# Shaping a minibinder to the surface of POX18

The target is the probable peroxisomal protein POX18 of *Pfiesteria piscicida*, and the sequence used here may represent a single domain of it.

Target sequence: MSKAIFDQIEAAVKAKGAELVKMGGAVFQLNVGNDKLCIDLKNGSGSTKHGDGDKPDVTLTMKEEDFVAMAAGKLDGMQAFMGGKLKIAGNMMLAQKLGPILESAR

The starting design, a helical minibinder of 91 residues: DSEEEEREAYKQFVFILKSAKKLAKKKGFSKKEVKKLFRVIYKAFKGEPVDKKDIPKEFMTEGFIEYLKSLSPHFKISEKEFEDLFEKIYN

Backbone model:
Amino acid sequence: MSKAIFDQIEAAVKAKGAELVKMGGAVFQLNVGNDKLCIDLKNGSGSTKHGDGDKPDVTLTMKEEDFVAMAAGKLDGMQAFMGGKLKIAGNMMLAQKLGPILESAR
Amino acid sequence: DSEEEEREAYKQFVFILKSAKKLAKKKGFSKKEVKKLFRVIYKAFKGEPVDKKDIPKEFMTEGFIEYLKSLSPHFKISEKEFEDLFEKIYN
């Protein structure tokens, strides 16, 4: 399930990277279960990389089921963070931008 | 460390408080209960012991408490300043 969402993000960055760079302006490290995706929306017209990225501005860690729920709009990000379903390292203000980016990738 | 780091940490703290108020009000918390929650957040920020039985489980997980504590090296806020901030955010 998370692979399908990662594929959508990768496709969206490939197709709309410049627009997404204007929205995000950051390097996001996404750790979902055992899967990792680095989403660079800070440099160039954007890119993605499987695994660990270099010097992410914010790292988000969560279980696959919670990630799927958040991507579907069924789980609020701040509620997930306060409730322990989402772990954030780095700038939380940047983390809140990922929601619109995921929505745009649909 | 720097003025920029202080400002960013403070903004994150305020954002956390606003988000906590919004969620608490959605769950039916009174102003008095939100004020209690804010005081617990303030204790966690300062690194003081927090009695988890006095707050809903949804708000004070280990990860959230640790994140709040991680902001404290970057700025200081007195109890008076925090109380003023609560009134500003709540109203």
């Amino acid at each position: 399930m998370s692979k399908a969402i990662f594929d959508q993000i990768e496709a969206a960055v490939k197709a709309k990277g410049a627009e997404l760079v204007k929205m995000g302006g950051a390097v996001f490290q996404l750790n979902v279960g055992n899967d990792k995706l680095c989403i660079d929306l800070k440099n160039g017209s954007g890119s993605t990389k499987h695994g660990d990225g270099d010097k992410p501005d914010v790292t988000l860690t969560m279980k696959e089921e919670d990630f799927v729920a958040m991507a579907a709009g069924k789980l609020d990000g701040m509620q997930a963070f306060m409730g322990g379903k989402l772990k954030i390292a780095g700038n939380m203000m940047l983390a809140q931008k990922l929601g619109p980016i995921l929505e745009s990738a649909r | 460390d720097s003025e920029e780091e202080e400002r960013e940490a403070y903004k994150q703290f305020v954002f956390i408080l606003k988000s906590a108020k919004k969620l608490a009000k959605k769950k039916g918390f009174s102003k008095k209960e939100v004020k209690k929650l804010f005081r617990v957040i303030y204790k966690a920020f300062k690194g003081e012991p927090v009695d988890k039985k006095d707050i809903p489980k949804e708000f004070m997980t280990e990860g959230f408490i640790e994140y709040l504590k991680s902001l404290s090296p970057h700025f200081k806020i007195s109890e008076k300043e925090f109380e003023d901030l609560f009134e500003k955010i709540y109203n």

The site combines greasy side chains with accessible backbone. The target's helices supply Met78, Phe81, Met82, Met92 and Met93, along with the polar Gln79 and Gln96. A strand contributes Ile88, and loops contribute Gly83, Gly84, Gly90 and Asn91.

The binder meets this surface with three elements. Its first helix runs from the target's Asn91 and Met92 across Met78 to Gln79. A loop passes the target's Met82 and Gly83, and the third helix sets the binder's Phe64 and Tyr67 against the target's Phe81.

All structures and binding outcomes here are predictions from a computer model of the interface, not measurements. Each design is made from, and compared with, the best one so far, called the current lead.

## The helices on the methionine-rich surface

Here Y67D lowers predicted binding. In the starting design, the binder's Tyr67 rests against the target's Phe81, Ile88 and Met92 and hydrogen bonds to the backbone of Gly90 and Met92. With aspartate, the binder cannot be placed reliably. A short, charged side chain is probably a poor substitute for a ring on this nonpolar patch, and the edit is dropped.

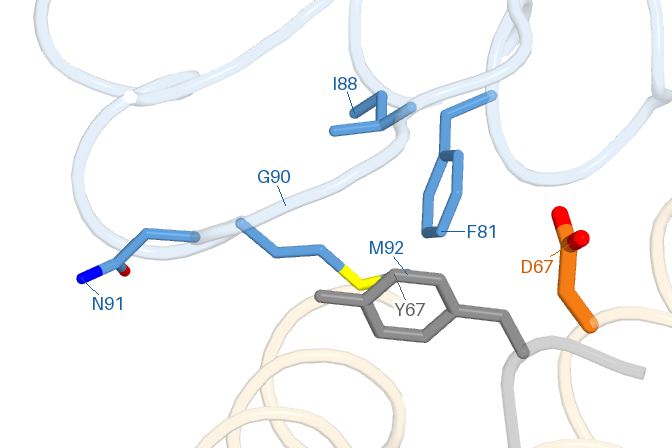
Y67D beside the target's Phe81, Ile88, Gly90 and Met92, with the old side chain in gray, the new one in orange and target residues in blue. Each close-up shows one of several predicted models, with close polar atoms joined by dashes; some don't hold up in repeat predictions, and the text doesn't count them.

Carrying L23Y, the design is predicted to be a weaker binder than the current lead. Leu23, on the binder's first helix, leans on the target's Gln79, whereas the tyrosine variant has no dependable bound arrangement. The longer, rigid ring may be hard to accommodate at this end of the site. Leucine stays.

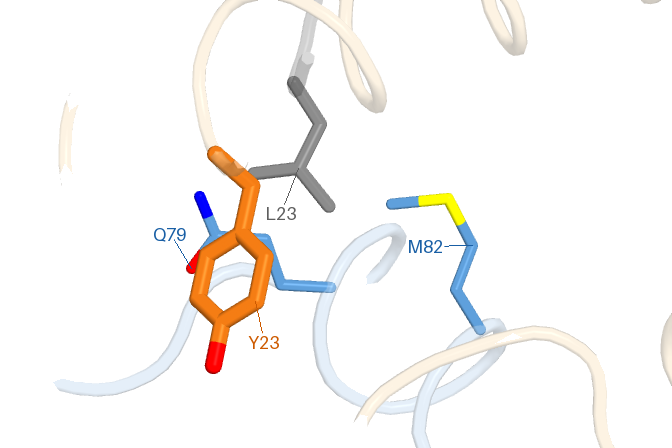
L23Y with the target's Gln79 and Met82.

## The loop and its surroundings

With Q12T/T61V, the modelled interaction is undermined. Gln12 on the binder's first helix touches the target's Asn91 and hydrogen bonds to the backbone of Met92, while Thr61 in the binder's loop lies against the target's Gly83 and Gly84. The variant's position is uncertain. Threonine may be too short to replace glutamine's bond, and valine removes a hydroxyl near target backbone, but these effects cannot be separated. The starting design remains the lead.

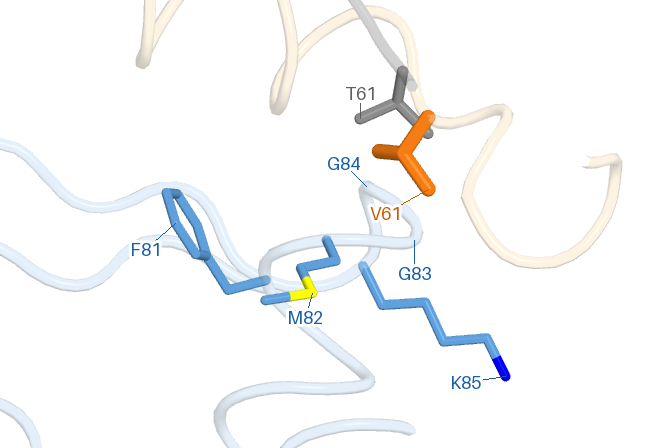
T61V laid onto the earlier design's pose, near the target's Phe81, Met82, Gly83 and Gly84.

M60R/T61S/S72G makes the binder engage the target better in the prediction. Where Thr61 simply lay against the target's glycines, the binder's Ser61 hydrogen bonds to the backbone of the target's Phe81, pairs its own backbone with that of Met82, and nestles against Met82 and Gly83. The binder's Arg60 only grazes the target's Met82, as methionine did, and position 72 in the third helix makes no lasting contact in either form.

Some first-helix packing is lost, at the binder's Gln12, Phe15 and Ala20. The smaller serine plausibly lets the loop settle against target backbone, although no edit is tested alone. All three are carried forward in the new lead.

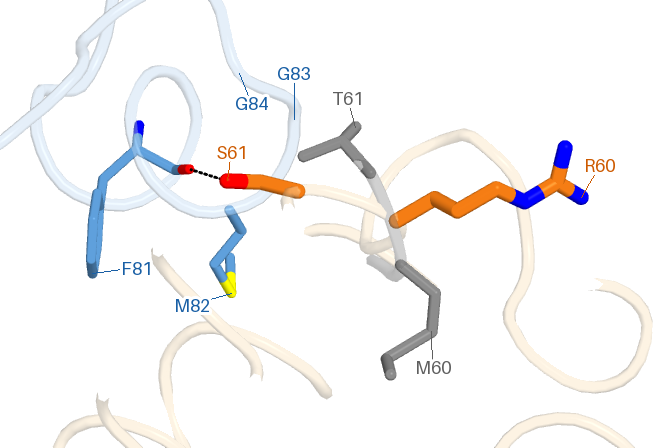
T61S and M60R with the target's Phe81, Met82, Gly83 and Gly84.

## The fourth helix

Should the binder carry D84R, its affinity is expected to hold about steady. Neither aspartate nor arginine at this position of the binder's fourth helix keeps contact with the target, which probably explains why reversing the charge matters so little. The edit is not retained.

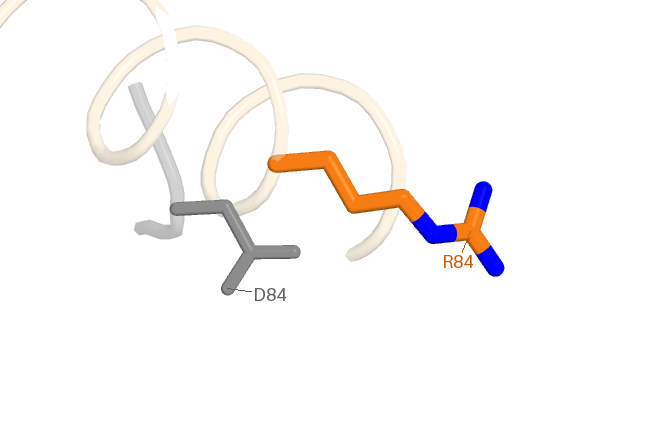
D84R on the binder, with no target residue near enough to be drawn.

## Around the target's Met78 and Met82

The F15W/F59L/Y67H change seems to hurt predicted binding. All three binder positions keep their partners: Trp15 lies on the target's Met78 and adds Gln96, Leu59 stays on the target's Met82, and His67 stays on the target's Phe81 and Met92. Further contacts even appear at the binder's Glu8, Ser19 and Ser61. The contacts therefore do not explain the decline, and the lead is unchanged.

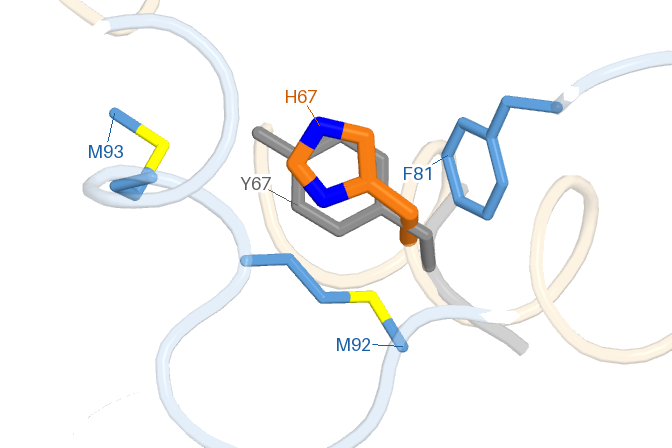
Y67H with the target's Phe81, Met92 and Met93.

Here E8N/F59H lowers computed binding sharply. In the current lead, Glu8 of the binder's first helix only brushes the target's Met93, while the loop's Phe59 presses on the target's Met82. No trustworthy complex emerges for the variant. Aromatic rings pair well with methionine's polarizable sulfur, and the more polar histidine may serve less well, though a contribution from E8N cannot be excluded. Both edits are dropped.

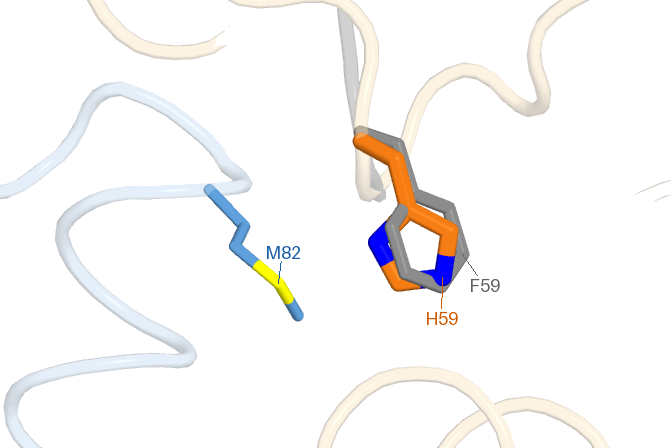
F59H with the target's Met82.

Carrying Q12Y, the design is expected to bind more weakly than the current lead. The binder's Gln12 touches the target's Met93 in the lead, but tyrosine finds no stable partner. Since this edit stands alone, it suggests that a flexible amide fits here better than a bulky ring. Glutamine is kept.

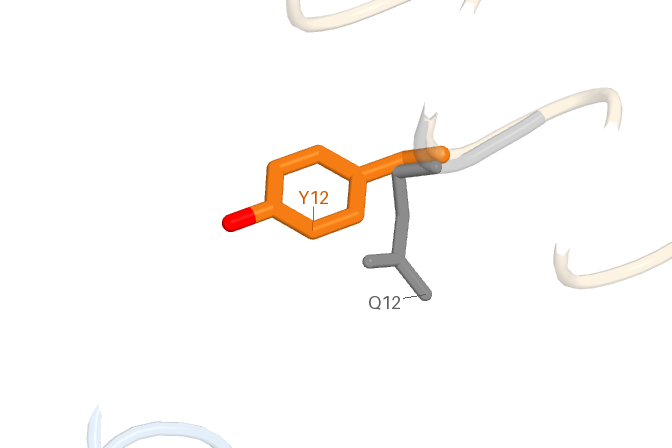
Q12Y with the old binder laid onto the new pose and no target residue close enough to be drawn.

Owing to K26R/F59G/R60Q, the predicted interaction is weakened. Glycine at binder position 59 retains only a glancing contact with the target's Met82. The other edited positions stay marginal: 26, in the first helix, shifts from the target's Gln79 to Asp76, and 60 still skims Met82. The binder's Glu58 gains contact with the target's Gln79, but this apparently cannot offset the likeliest cost, the missing ring. The lead stands.

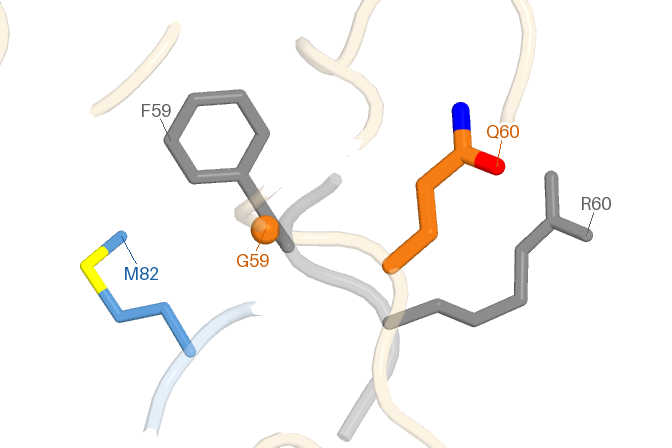
F59G and R60Q with the target's Met82.

F15V/F59N/F64R makes the binder a far worse partner in the model. The binder's Phe15 covers the target's Met78, its Phe59 covers Met82, and its Phe64 spans Phe81 and Met82. Without these rings, no convincing placement is found. Stripping nonpolar surface from all three binding elements, while bringing a charge to a greasy patch, probably dismantles the core of the interface. None of the edits is kept.

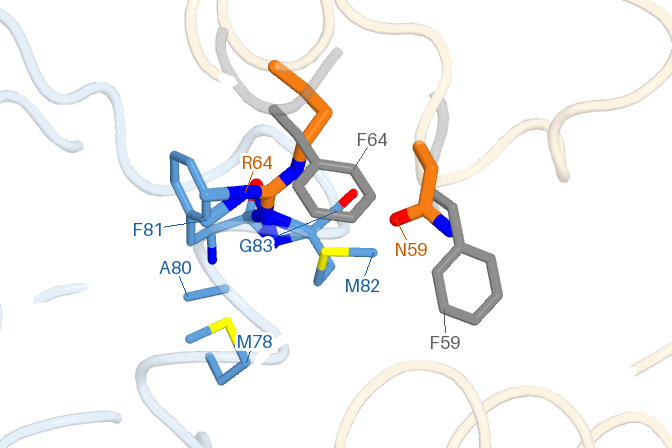
F64R and F59N near the target's Met78, Phe81, Met82 and Gly83.

Should the binder carry E58W, its predicted affinity falls steeply. Glu58 in the binder's loop forms a main-chain hydrogen bond with the backbone of the target's Gly83, a residue that tryptophan scarcely reaches. Tryptophan has the same backbone groups, so its bulk, or the lost charge, presumably alters how the loop sits. A side chain can thus matter even where the contact runs through backbone. Glutamate stays.

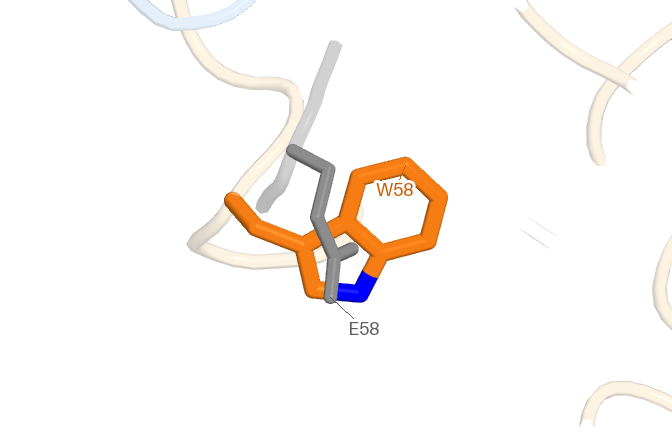
E58W, with no target residue within drawing distance.

The I16G/E58D/F64K change appears to hurt modelled binding badly. In the lead, the binder's Ile16 lightly touches the target's Met78, its Glu58 bonds to Gly83, and its Phe64 sits on Phe81 and Met82. The variant has no reliable binding geometry. Lysine on the nonpolar patch is a plausible cause, but glycine may also loosen the first helix, and aspartate may disturb the loop. The design is set aside.

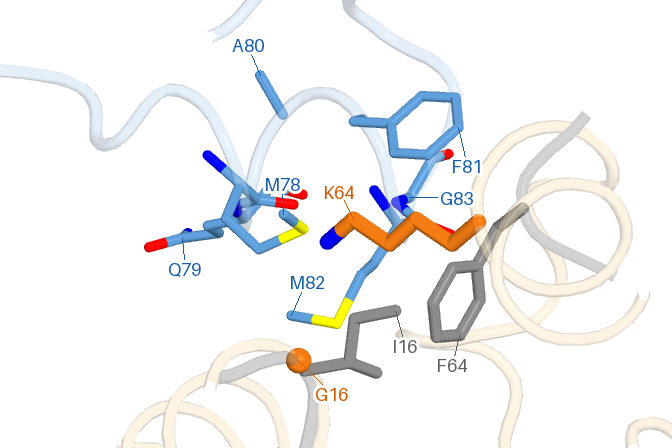
F64K and I16G laid onto the earlier design's pose, near the target's Met78, Gln79, Phe81 and Met82.

Here E8Y/S19D/R60Q greatly lowers predicted binding. The binder's Glu8 and Arg60 are at the fringes of the target's Met93 and Met82, respectively, whereas its Ser19, in the first helix, lies directly on Met78. The variant cannot be positioned with confidence. Burying aspartate against methionine would cost hydration without supplying a countercharge, so S19D is a reasonable but unproven suspect. The lead is retained.

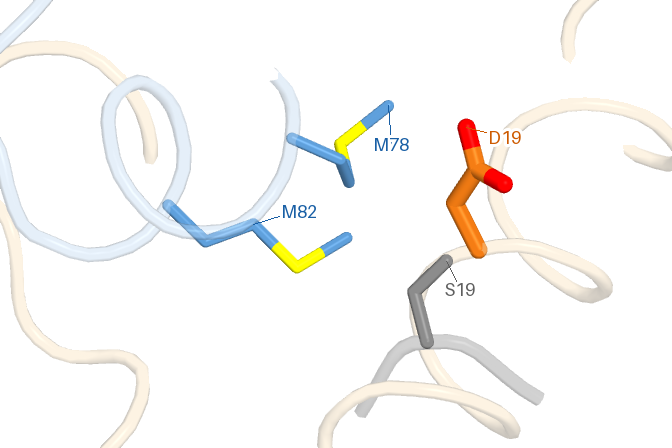
S19D with the target's Met78 and Met82.

## The third helix and the target's strand

Carrying G63N, the design is predicted to be a stronger binder than the current lead. Gly63, in the binder's third helix, hardly meets the target's Phe81. Asparagine rests against that ring and hydrogen bonds to the backbone of Ile88 in the target's strand. Its short amide seems well suited to reaching a free backbone group there. The gain belongs to this single edit, which joins the lead.

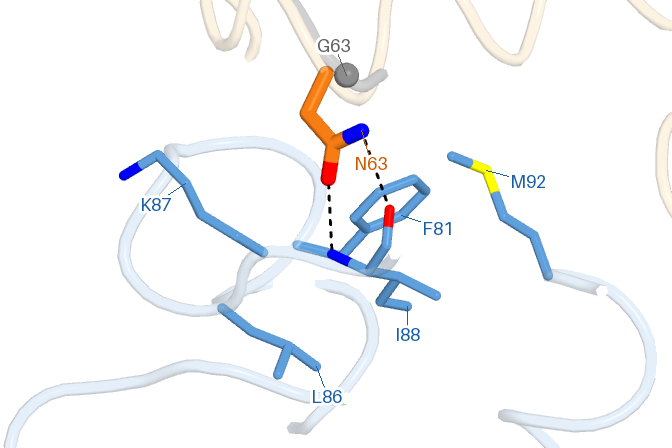
G63N with the target's Phe81, Leu86, Lys87, Ile88 and Met92.

Through Y67F/S70N, the computed interaction is reinforced. The binder's Phe67 keeps tyrosine's packing against the target's Phe81 and Met92, while nearby position 70 has no persistent contact before or after. Elsewhere, the binder's Gln12 and Phe15 close in on the target's Met92, and Gln12 trades a hydrogen bond to the target's Gln96 for one to the Met92 backbone. The binder's Asn63 gives up its packing against Phe81 of the target.

Removing the hydroxyl may let the helices fit more closely around the target's Met92, although S70N could contribute indirectly. Both edits pass into the lead.

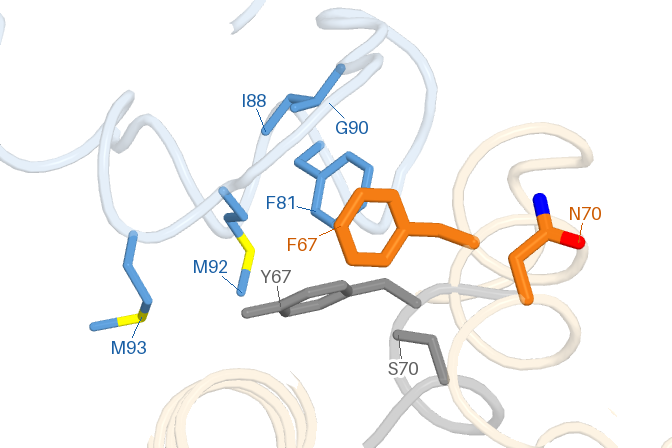
Y67F and S70N near the target's Phe81, Ile88, Gly90 and Met92.

## Across both helices and the loop

S19N/L23I/F67H leaves the binder's predicted hold on the target about the same. The binder's Asn19 stays on the target's Met78, its Ile23 keeps Gln79 while exchanging Met82 for Met78, and its His67 still meets Phe81 and Met92. The binder's Ala20 and Ser61 gain packing against the target's Met82, but its Gln12 loses the bond to Met92. Gains and losses may cancel, and the lead is not replaced.

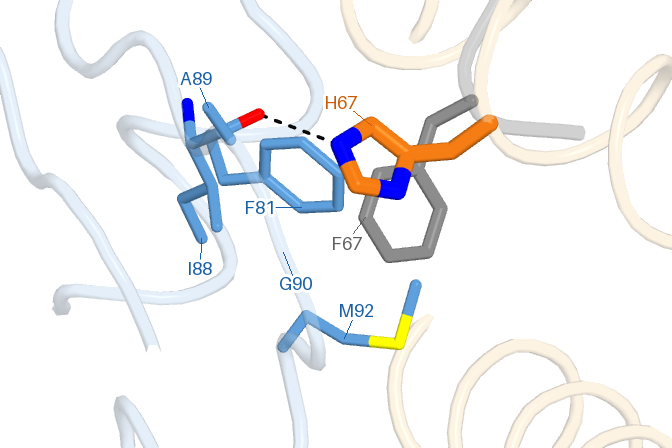
F67H near the target's Phe81, Ile88, Gly90 and Met92.

Should the binder carry E8N/F15W/S19W, its affinity is expected to fall a long way. The binder's Trp15 keeps the target's Met78, Met92, Met93 and Gln96 and adds a hydrogen bond to Gln96. Its Trp19 reaches the target's Asp76 as well as Met78, and its Ser61 gains contacts, while Asn8 loses glutamate's faint ones. However, the binder's Gln12 parts from the target's Met92, and its Leu23 from Met82. Two large rings may wedge the first helix out of position. The edits are dropped.

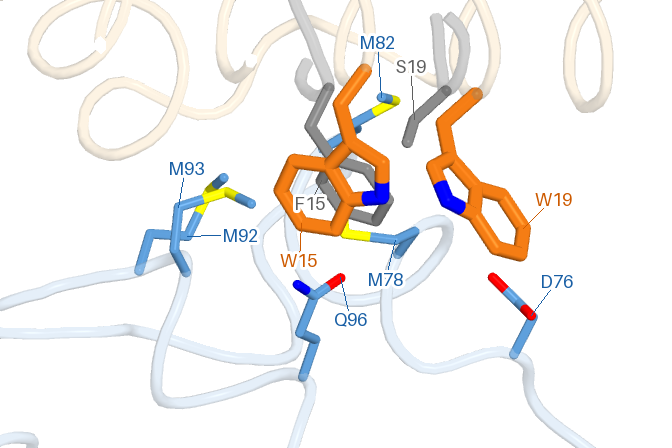
F15W and S19W near the target's Asp76, Met78, Met92, Met93 and Gln96.

The A20V/F64K/F67L change seems to do severe harm to predicted binding. In the lead, the binder's Ala20 just reaches the target's Met82, while its Phe64 and Phe67 share the target's Phe81 and extend to Met82 and Met92, respectively. No well-defined complex is obtained for the variant, which is discarded. Every design with a positive charge at binder position 64 fares much worse, suggesting a need for nonpolar packing, though each also carries other edits.

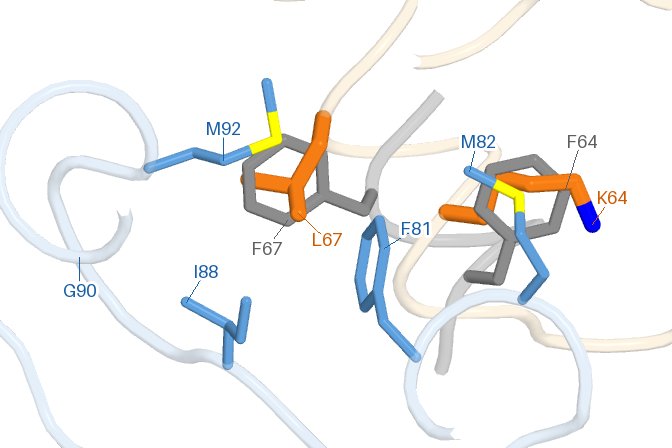
F67L and F64K near the target's Phe81, Met82, Ile88 and Met92.

Here E8H/R60Y/S61N lowers modelled binding drastically. In the lead, the binder's Arg60 and Ser61 both form main-chain hydrogen bonds with the target's Met82. In the variant, Tyr60 loses steady contact, and Asn61 instead bonds to the backbone of the target's Phe81 and touches Gly84. The binder's His8 and Gln12 bond to the target's Gln96 and its Asn63 regains Phe81, but its Gln12 and Phe15 let go of the target's Met92. The new contacts apparently cannot replace the loop's backbone pairing and the hold on Met92. The lead stays as it is.

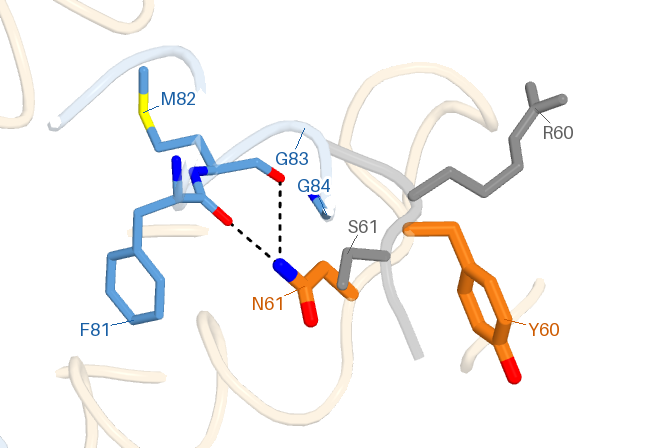
S61N and R60Y with the target's Phe81, Met82, Gly83 and Gly84.

## The interface as a whole

The best design carries M60R/T61S/G63N/Y67F/S70N/S72G. It is predicted to bind far better than the starting design, and its interface is modelled with confidence.

Final sequence: DSEEEEREAYKQFVFILKSAKKLAKKKGFSKKEVKKLFRVIYKAFKGEPVDKKDIPKEFRSENFIEFLKNLGPHFKISEKEFEDLFEKIYN

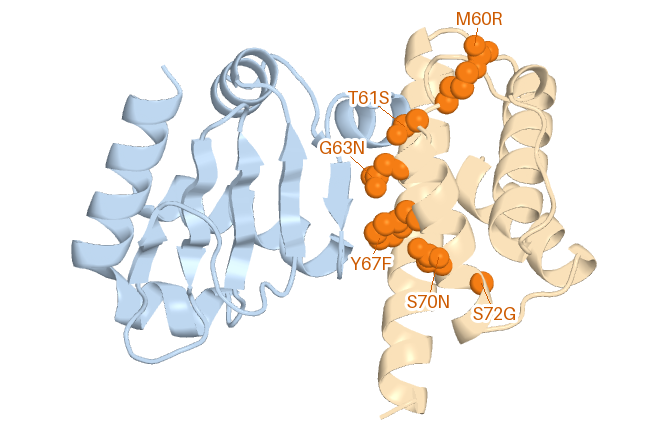
The whole final complex, with the target in pale blue, the binder in pale orange and side chains that differ from the start as orange spheres.

The predictions favor a binder that covers the target's methionines and Phe81 with moderately sized rings. In the best design, the binder's Phe15 spans the target's Met78, Met92, Met93 and Gln96, its Phe59 covers Met82, and its Phe64 and Phe67 share Phe81. Histidine at binder position 67 is tolerated in one combination. The binder's Ile16, a compact uncharged residue at 19 and an aliphatic one at 23 complete the packing.

Around this core, the predictions favor hydrogen bonds to the target's backbone. The amides of the binder's Gln12 and Asn63 reach the target's Met92 and Ile88, respectively, and the main chain of the binder's Glu58, Arg60 and small Ser61 pairs with the target's Gly83 and Met82.

They disfavor aspartate at binder position 67 and bulky aromatics at 12, 23 and 58, each shown by a single edit. Combined edits also argue, less conclusively, against charges at 19 or 64, replacing Phe59, enlarging 60 and 61, and placing tryptophans at both 15 and 19. Extra contacts, such as hydrogen bonds to the target's Gln96, are a poor trade in these models when they come at the expense of the fit around its Met82 and Met92.